Design review of an antibody Fv against a Bacteroidota thiamine-binding protein domain

The target is a thiamine-binding protein domain-containing protein from Bacteroidota, possibly a single domain of it: MEKQVTAEMSFFPVQTGDYKSEINKAIEIIRGFNLEYKIGLLSTTVRGDQTLIFKMVYKVFSSMDEQCKFVLSVKYSNLPL

The starting Fv, numbered sequentially along each chain, is: VH: QVQLVQSGAEVKKPGSSVKVSCKASGGTSNNFSVSWVRQAPGQGLEWMGWIPRVGNVTNYAQKFQGRVIITADESSNTAYMELNSLKSEDTAVYYCAKPIREVTESGIVKFRRFLGIWGQGTMVTVSS VL: DIVLTQTPLSLPVSLGDQASISCRSSQSVLHSDGYNALHWYLQKPGQSPKLLIYKGSNRASGVPDRFSGSGSGTDFTLKISRVEAEDLGVYFCSQSVSVYATTFGAGTKLELK

Predicted structure:
């Protein structure tokens, strides 16, 4: 089964002087899921199978929780794009 | 430049299991994703399933549901395929293969399911 | 599942001949992104398959221009303009239009007469 979901993700590290490094770590996690993605100026958009999308978001949060304090903002859509 | 190196040949008895490894070398690509394809002697290619490099959400061909387990170890860039309850018809060369990543003009990165890099193959013989 | 039927299953040739291999799919392999999700692989004796043609007509890196792919929808053809000894082996077509169900044709053995 492949239900397509789009997630728009914004990862905001806080309480760190090396915020670009933390953002790059989060992006590398996203890349590892082999989902369709686009890195924008303010957010990263990821599209793919529903199960993979939610697992990817969980993995970003759980992995980065060990690295820094952050806010992760996610919008989900089931619209065809 | 990136190479997939698989574990060595195995001889197994019916009813046992086999676990084949596939290690990516020569790169640190976050594009590591592995499909498994097998080929019985004198026969064609049969797709078994795939896994992304990160996370363990897998997609298996219906024929292998319940018998195959595909996993990955991110720290070692190694993927594994375990096939359980082996039968003589599972005698085959097992390949791991890596799909292709494309970037569109608009900057969208897409994963395509055609297989650009193949491992050398692992012969698994199932006999009594 | 999408069935791919290759013809012929065996293709005897002399070096320098033109060769043509057909792959017909049971359903359209037109991907939602607008490309034909039909690909060709060559497996030489004792070797792993290697990608030759992807998306119907694009040559993979390092593949000589004597190889060409054409077709759309359900009917695809691989042509070799002048067969060389290193071209001998088994050619497989494959489709990837289904997200979770890759399939292969049965193969076409290109061999010397």
């Amino acid at each position: 089964m492949e239900k397509q979901v789009t997630a728009e993700m914004s990862f905001f590290p806080v309480q760190t002087g090396d915020y670009k490094s933390e953002i790059n770590k989060a992006i590398e996690i996203i890349r590892g899921f082999n989902l369709e993605y686009k890195i924008g100026l303010l957010s990263t958009t990821v599209r793919g199978d529903q199960t993979l999308i939610f697992k990817m978001v969980y993995k970003v949060f759980s992995s980065m929780d060990e690295q820094c304090k952050f806010v992760l903002s996610v919008k989900y859509s089931n619209l065809p794009l | 430049q990136v190479q997939l190196v698989q574990s060595g040949a195995e001889v197994k008895k019916p009813g046992s299991s086999v676990k084949v490894s596939c290690k990516a070398s020569g790169g640190t690509s976050n594009n590591f994703s592995v499909s498994w394809v097998r080929q019985a002697p004198g026969q064609g290619l049969e797709w078994m399933g795939w896994i992304p490099r990160v996370g363990n959400v897998t997609n298996y061909a219906q024929k292998f549901q319940g018998r195959v387990i595909i996993t990955a170890d991110e720290s070692s860039n190694t993927a594994y395929m375990e096939l359980n309850s082996l039968k003589s018809e599972d005698t085959a060369v097992y390949y791991c293969a890596k799909p292709i990543r494309e970037v569109t003009e608009s900057g969208i990165v897409k994963f395509r399911r055609f297989l650009g890099i193949w491992g050398q193959g692992t012969m698994v013989t199932v006999s009594s | 599942d999408i069935v791919l039927t290759q013809t012929p299953l065996s293709l005897p040739v002399s070096l320098g001949d033109q060769a043509s291999i057909s792959c017909r799919s049971s359903q359209s392999v037109l991907h939602s992104d607008g490309y034909n999700a039909l690909h060709w692989y060559l497996q030489k004796p004792g070797q792993s398959p290697k990608l030759l043609i992807y998306k119907g007509s694009n040559r993979a890196s390092g593949v000589p221009d004597r190889f060409s792919g054409s077709g759309s929808g359900t009917d695809f053809t691989l042509k070799i303009s002048r067969v060389e000894a290193e071209d001998l082996g088994v050619y497989f077509c494959s489709q990837s239009v289904s997200v979770y169900a890759t399939t292969f044709g049965a193969g076409t053995k290109l061999e010397l007469k």

All structures and outcomes described here come from calculation, and none has been measured.

The first candidate combines VH I108T and F111P in CDR-H3, and predicted binding is stronger. The starting design has no reliable docked position, whereas now Thr108 rests against target Glu36 and Pro111 against target Asn34, Leu35 and Glu36. Threonine may suit the acidic neighbor and proline may stiffen the loop, but their contributions cannot be separated here. Both enter the parent sequence.

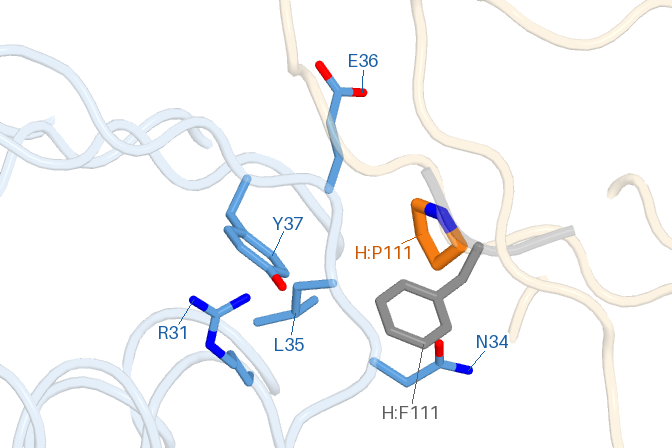
VH F111P beside target Arg31, Asn34, Leu35, Glu36 and Tyr37, with the old side chain gray, the new one orange and target residues blue. These views use one predicted model apiece and draw its polar contacts as dashes; the text counts only contacts that most of the models share.

VH P111I brings a large predicted loss. The proline's contacts with target Asn34, Leu35 and Glu36 give way to a complex that can no longer be placed with confidence. Since isoleucine is also nonpolar, the likely requirement is proline's compact ring or its restraint on the backbone. Pro111 stays.

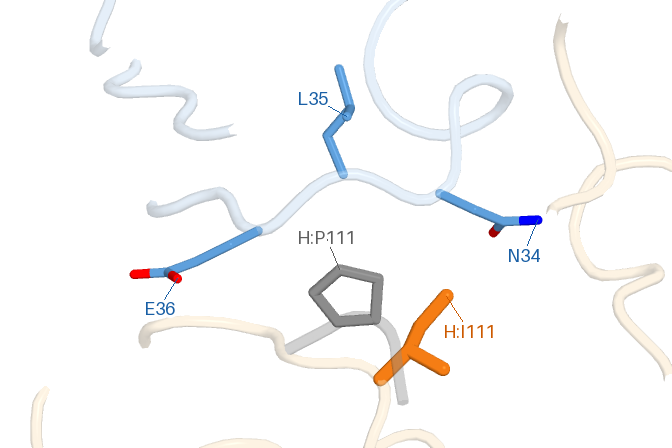
VH P111I with target Asn34, Leu35 and Glu36.

Pairing VH N59L with VL S98D is disfavored by the calculation. Position 59 in CDR-H2 has no lasting target contact as either residue. In CDR-L3, Ser98 hydrogen-bonds to target Glu2 and Asp98 does not, plausibly because the carboxylates repel. VH Pro52 and Val57 also leave target Phe33, and VH Arg53 loses its backbone bond to target Gly32. Neither substitution can be blamed alone, and both are dropped.

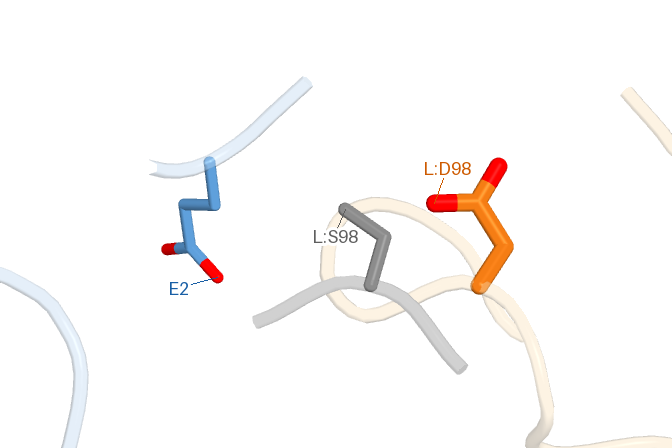
VL S98D with target Glu2.

VL Y100W, in CDR-L3, leaves predicted binding about level. Like tyrosine, tryptophan lies against target Glu2 and Asp49 and hydrogen-bonds to Asp49, and it also reaches target Thr51. Either aromatic donor seems adequate, so the parent sequence keeps Tyr100.

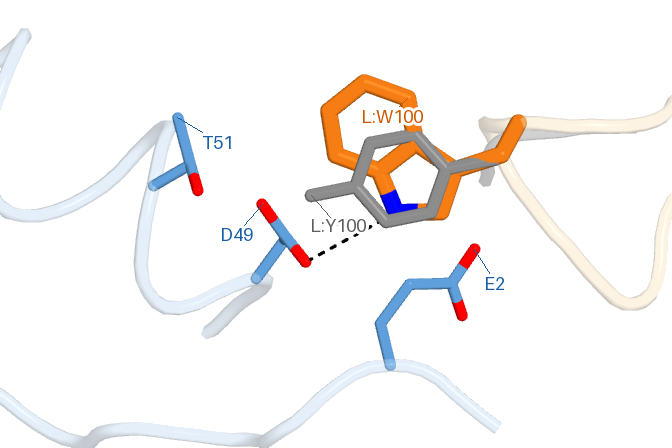
VL Y100W with target Glu2, Asp49 and Thr51.

With VH V57Q in CDR-H2, the modelled interface deteriorates. Valine contacts target Phe33, Leu52 and Lys55, while glutamine retains only Lys55. The VH Pro52 contact with target Phe33, the VH Arg53 bond to target Gly32 and the packing of VL Tyr100 on target Asp49 also go. A polar amide probably fits this hydrophobic patch poorly, and Val57 remains.

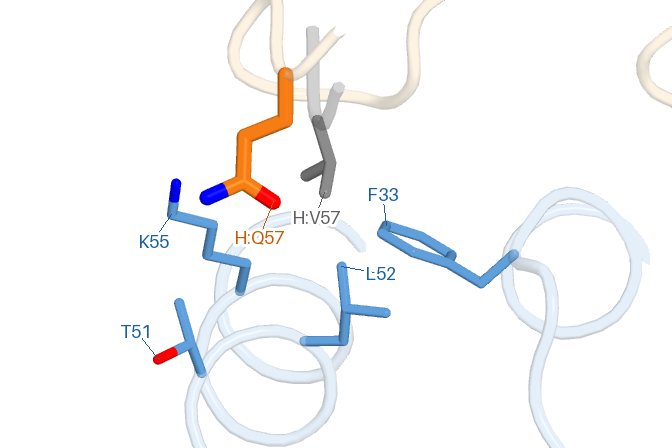
VH V57Q with target Phe33, Thr51, Leu52 and Lys55.

VH V57I makes little difference to the calculation. Isoleucine meets target Phe33, Leu52 and Lys55 just as valine does, which suggests that a branched nonpolar side chain suffices and the extra carbon adds little. It is not adopted.

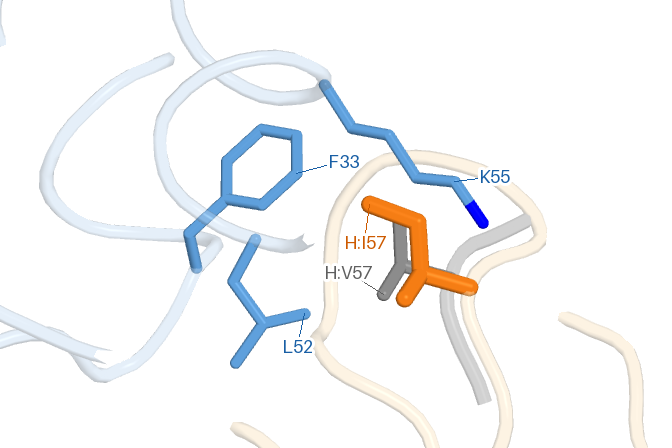
VH V57I with target Phe33, Leu52 and Lys55.

For VH V109A in CDR-H3, predicted binding is weaker. Both residues lie against target Tyr37 and pair with its backbone. Elsewhere VH Val57 leaves target Phe33, while VH Asn31 gains contact with target Arg31, VH Glu74 a salt bridge to target Lys59, and VH Arg101 a bond to the backbone of target Leu35. These shifts do not readily explain the loss; valine may cover the tyrosine better or favor an extended backbone. Val109 is kept.

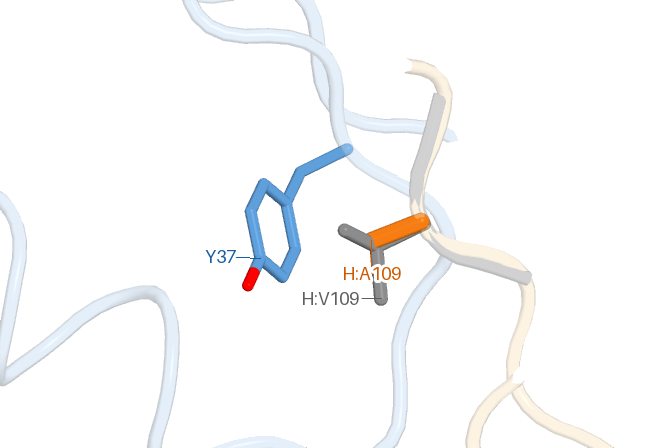
VH V109A with target Tyr37.

VH N31T in CDR-H1 is neutral in the calculation. Asparagine has no persistent contact and threonine only grazes target Arg31, while VH Val54 loses target Lys59 and VH Val57 loses target Phe33. The position appears peripheral, and the parent sequence is unchanged.

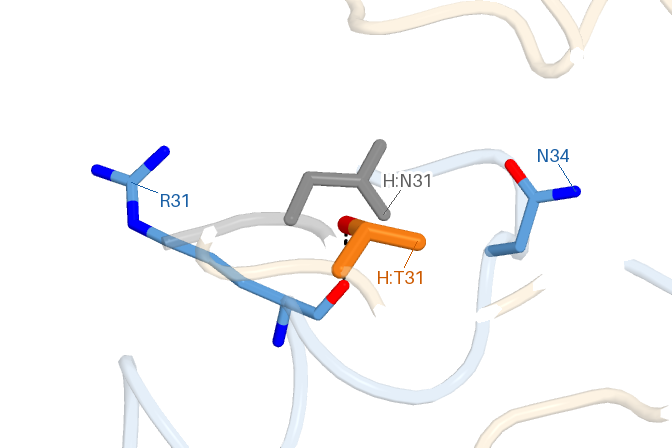
VH N31T with target Arg31 and Asn34.

VH P52I in CDR-H2 gives a predicted gain. Both residues sit against target Phe33, and the substitution costs the VH Arg53 backbone bond to target Gly32 and the VH Val57 contact with target Leu52. The contacts alone do not account for the gain, though the larger isoleucine may cover the aromatic ring more fully. Ile52 joins the parent sequence.

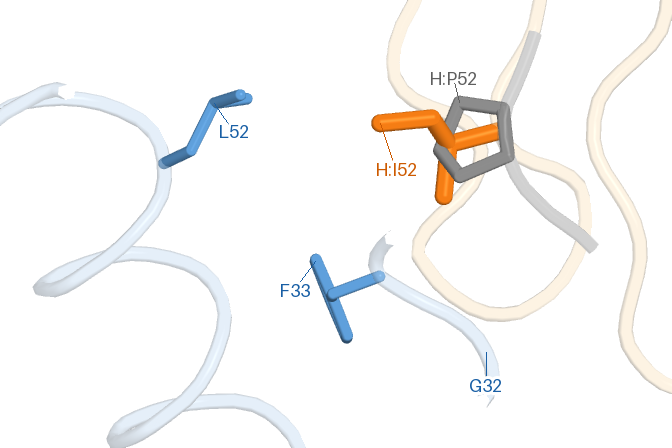
VH P52I with target Gly32, Phe33 and Leu52.

Together, VH N31H and V57I leave the modelled interface about as good as before. Asn31 brushes target Gly32, and histidine brushes target Arg31 as well. Val57 now contacts only target Lys55, and isoleucine adds target Phe33 and Leu52. The wider contact brings no net benefit, and neither substitution is retained.

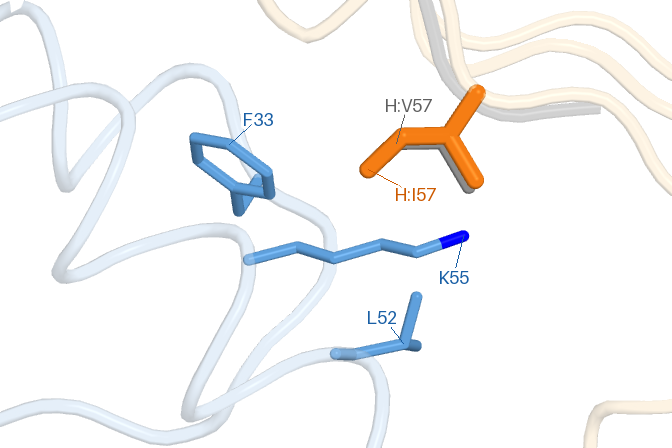
VH V57I with target Phe33, Leu52 and Lys55.

VL A37Q in CDR-L1 is a predicted loss. Neither residue holds a contact with the target. VH Arg112 gains a backbone hydrogen bond to target Asn34, VH Arg113 gains a salt bridge to target Glu2, and VL Asp33 moves away from the like charge of target Glu36. These changes look helpful and leave the result unexplained, although the longer side chain might disturb neighboring loops. Ala37 stays.

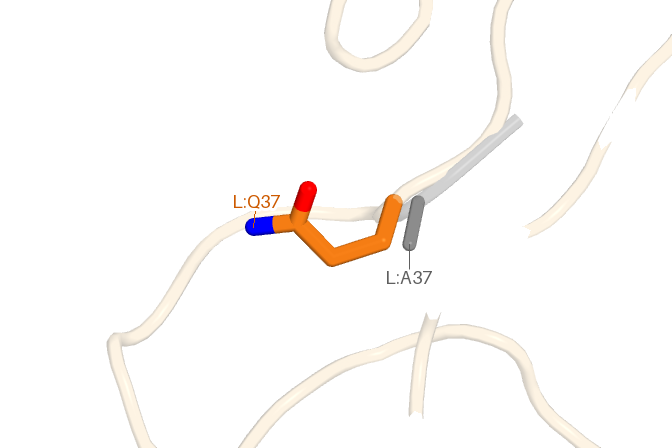
VL A37Q, with no target residue near enough to be drawn.

VH R101N in CDR-H3 is favored by the calculation. Arginine hydrogen-bonds to the backbone of target Arg31, whereas asparagine only skims target Asn34. Giving up that bond may be worthwhile because it removes a long, positively charged side chain from the vicinity of a target arginine. Asn101 is carried forward.

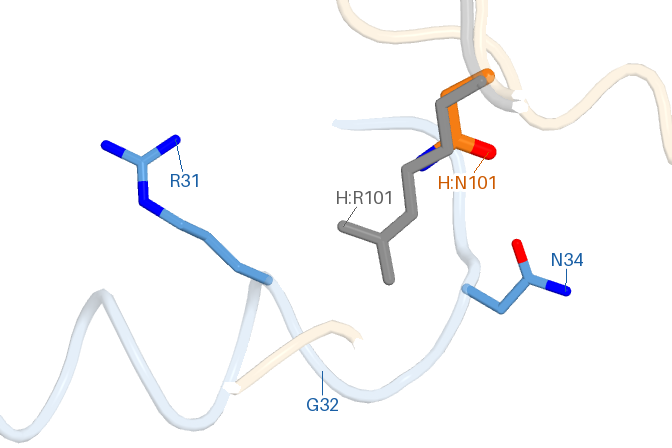
VH R101N with target Arg31, Gly32 and Asn34.

On this parent sequence, VH V57I produces no clear predicted change. Isoleucine again extends valine's contact with target Lys55 to include Phe33 and Leu52. With VH Ile52 already on that patch, further coverage may be redundant, and Val57 is retained.

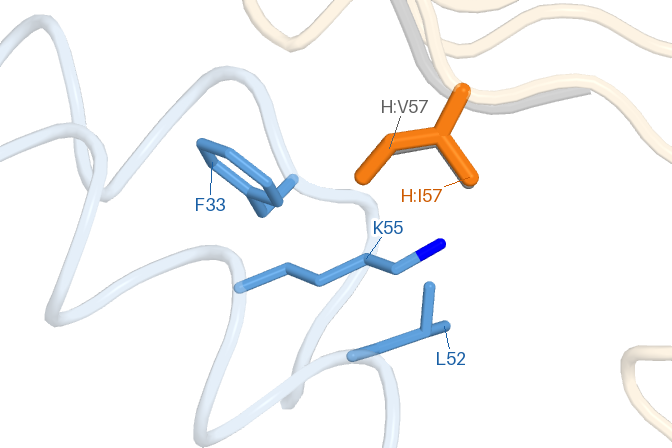
VH V57I with target Phe33, Leu52 and Lys55.

When VH N31H accompanies VL A37Q, predicted binding is much weaker. Asn31 lightly touches target Arg31, Gly32 and Asn34, but His31 has no stable contact, and VL position 37 still has none. VH Arg113 trades its bond to the backbone of target Asn34 for a salt bridge to target Glu2. VL Asp33 leaves target Glu36 and loses its salt bridge to target Arg47. The earlier loss with A37Q makes it a suspect, but its share here is uncertain. Both are discarded.

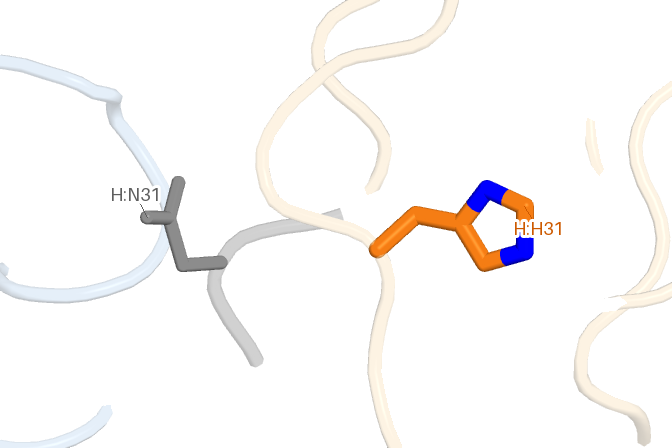
VH N31H, with the old binder laid onto the new pose and no target residue near enough to be drawn.

VH N31H with VL V99I is neither favored nor disfavored by the calculation. His31 settles against target Arg31 in place of asparagine's glancing contacts. In CDR-L3, Ile99 keeps valine's backbone bond to target Glu2 and its packing with Glu2 and Asp49, but loses target Leu52. Histidine is thus tolerated in this pairing, and the parent sequence stands.

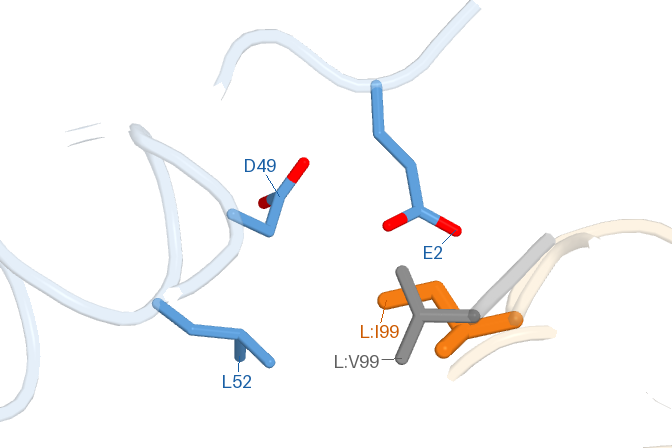
VL V99I with target Glu2, Asp49 and Leu52.

After VH N101K, the modelled interface deteriorates. Lysine replaces the light contact with target Asn34 by the hydrogen bond to the target Arg31 backbone that arginine once made. Both long cations form this bond and both fare worse than asparagine, suggesting that their charge or length costs more than the bond returns. Asn101 remains.

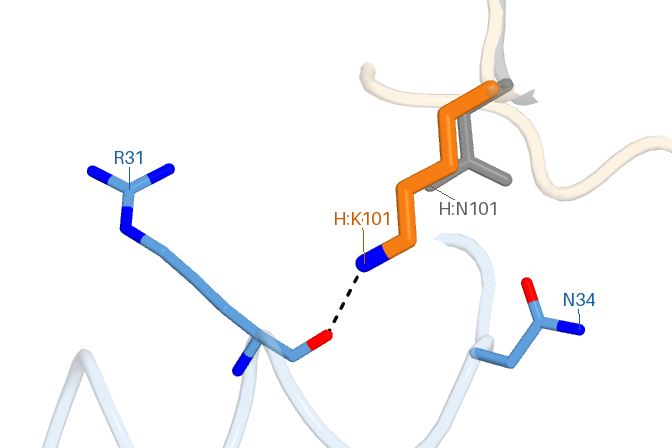
VH N101K with target Arg31 and Asn34.

The best design carries VH P52I, R101N, I108T and F111P with an unchanged VL. It has a confidently modelled interface and a large predicted gain over the start: VH: QVQLVQSGAEVKKPGSSVKVSCKASGGTSNNFSVSWVRQAPGQGLEWMGWIIRVGNVTNYAQKFQGRVIITADESSNTAYMELNSLKSEDTAVYYCAKPINEVTESGTVKPRRFLGIWGQGTMVTVSS VL: DIVLTQTPLSLPVSLGDQASISCRSSQSVLHSDGYNALHWYLQKPGQSPKLLIYKGSNRASGVPDRFSGSGSGTDFTLKISRVEAEDLGVYFCSQSVSVYATTFGAGTKLELK

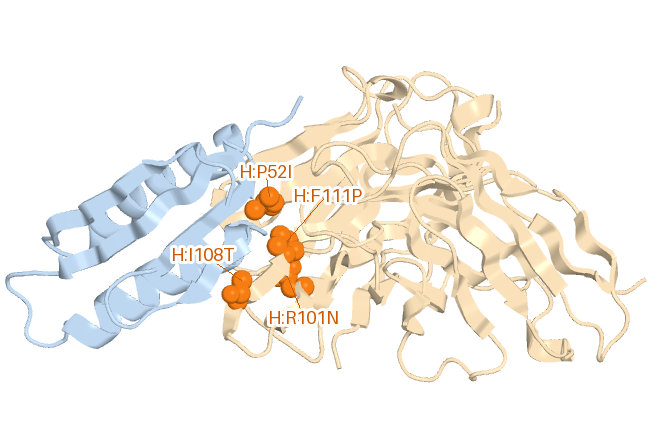
The final complex, with the target pale blue, the binder pale orange and side chains that differ from the start shown as orange spheres.

The predictions favor a CDR-H3 that follows the target from the Asn34 loop into the strand at Glu36 to Lys38. VH Pro111 is preferred over isoleucine by a wide margin, and VH Val109, paired with the backbone of target Tyr37, over alanine. VH Thr108 and a salt bridge from VH Lys110 engage target Glu36, while VH Ser106 and Arg113 hydrogen-bond to target Lys38 and Asn34, though none of these is tested alone. VH position 101 does best with short, neutral asparagine.

Around target Phe33, Leu52 and Lys55, the predictions favor branched nonpolar side chains: isoleucine at VH 52 and valine or isoleucine at VH 57, with VH Val54 covering target Ile29, Gly32 and Phe33. Target Glu2 and Asp49 are met by hydrogen-bonding and packing from VL Ser98, Val99 and a tyrosine or tryptophan at VL 100, and target Arg47 by a salt bridge from VL Asp33.

The calculation argues against long cations at VH 101, glutamine at VH 57 or VL 37 and, less certainly, an acid at VL 98. Extra contacts or salt bridges alone are a poor guide to predicted binding on this target.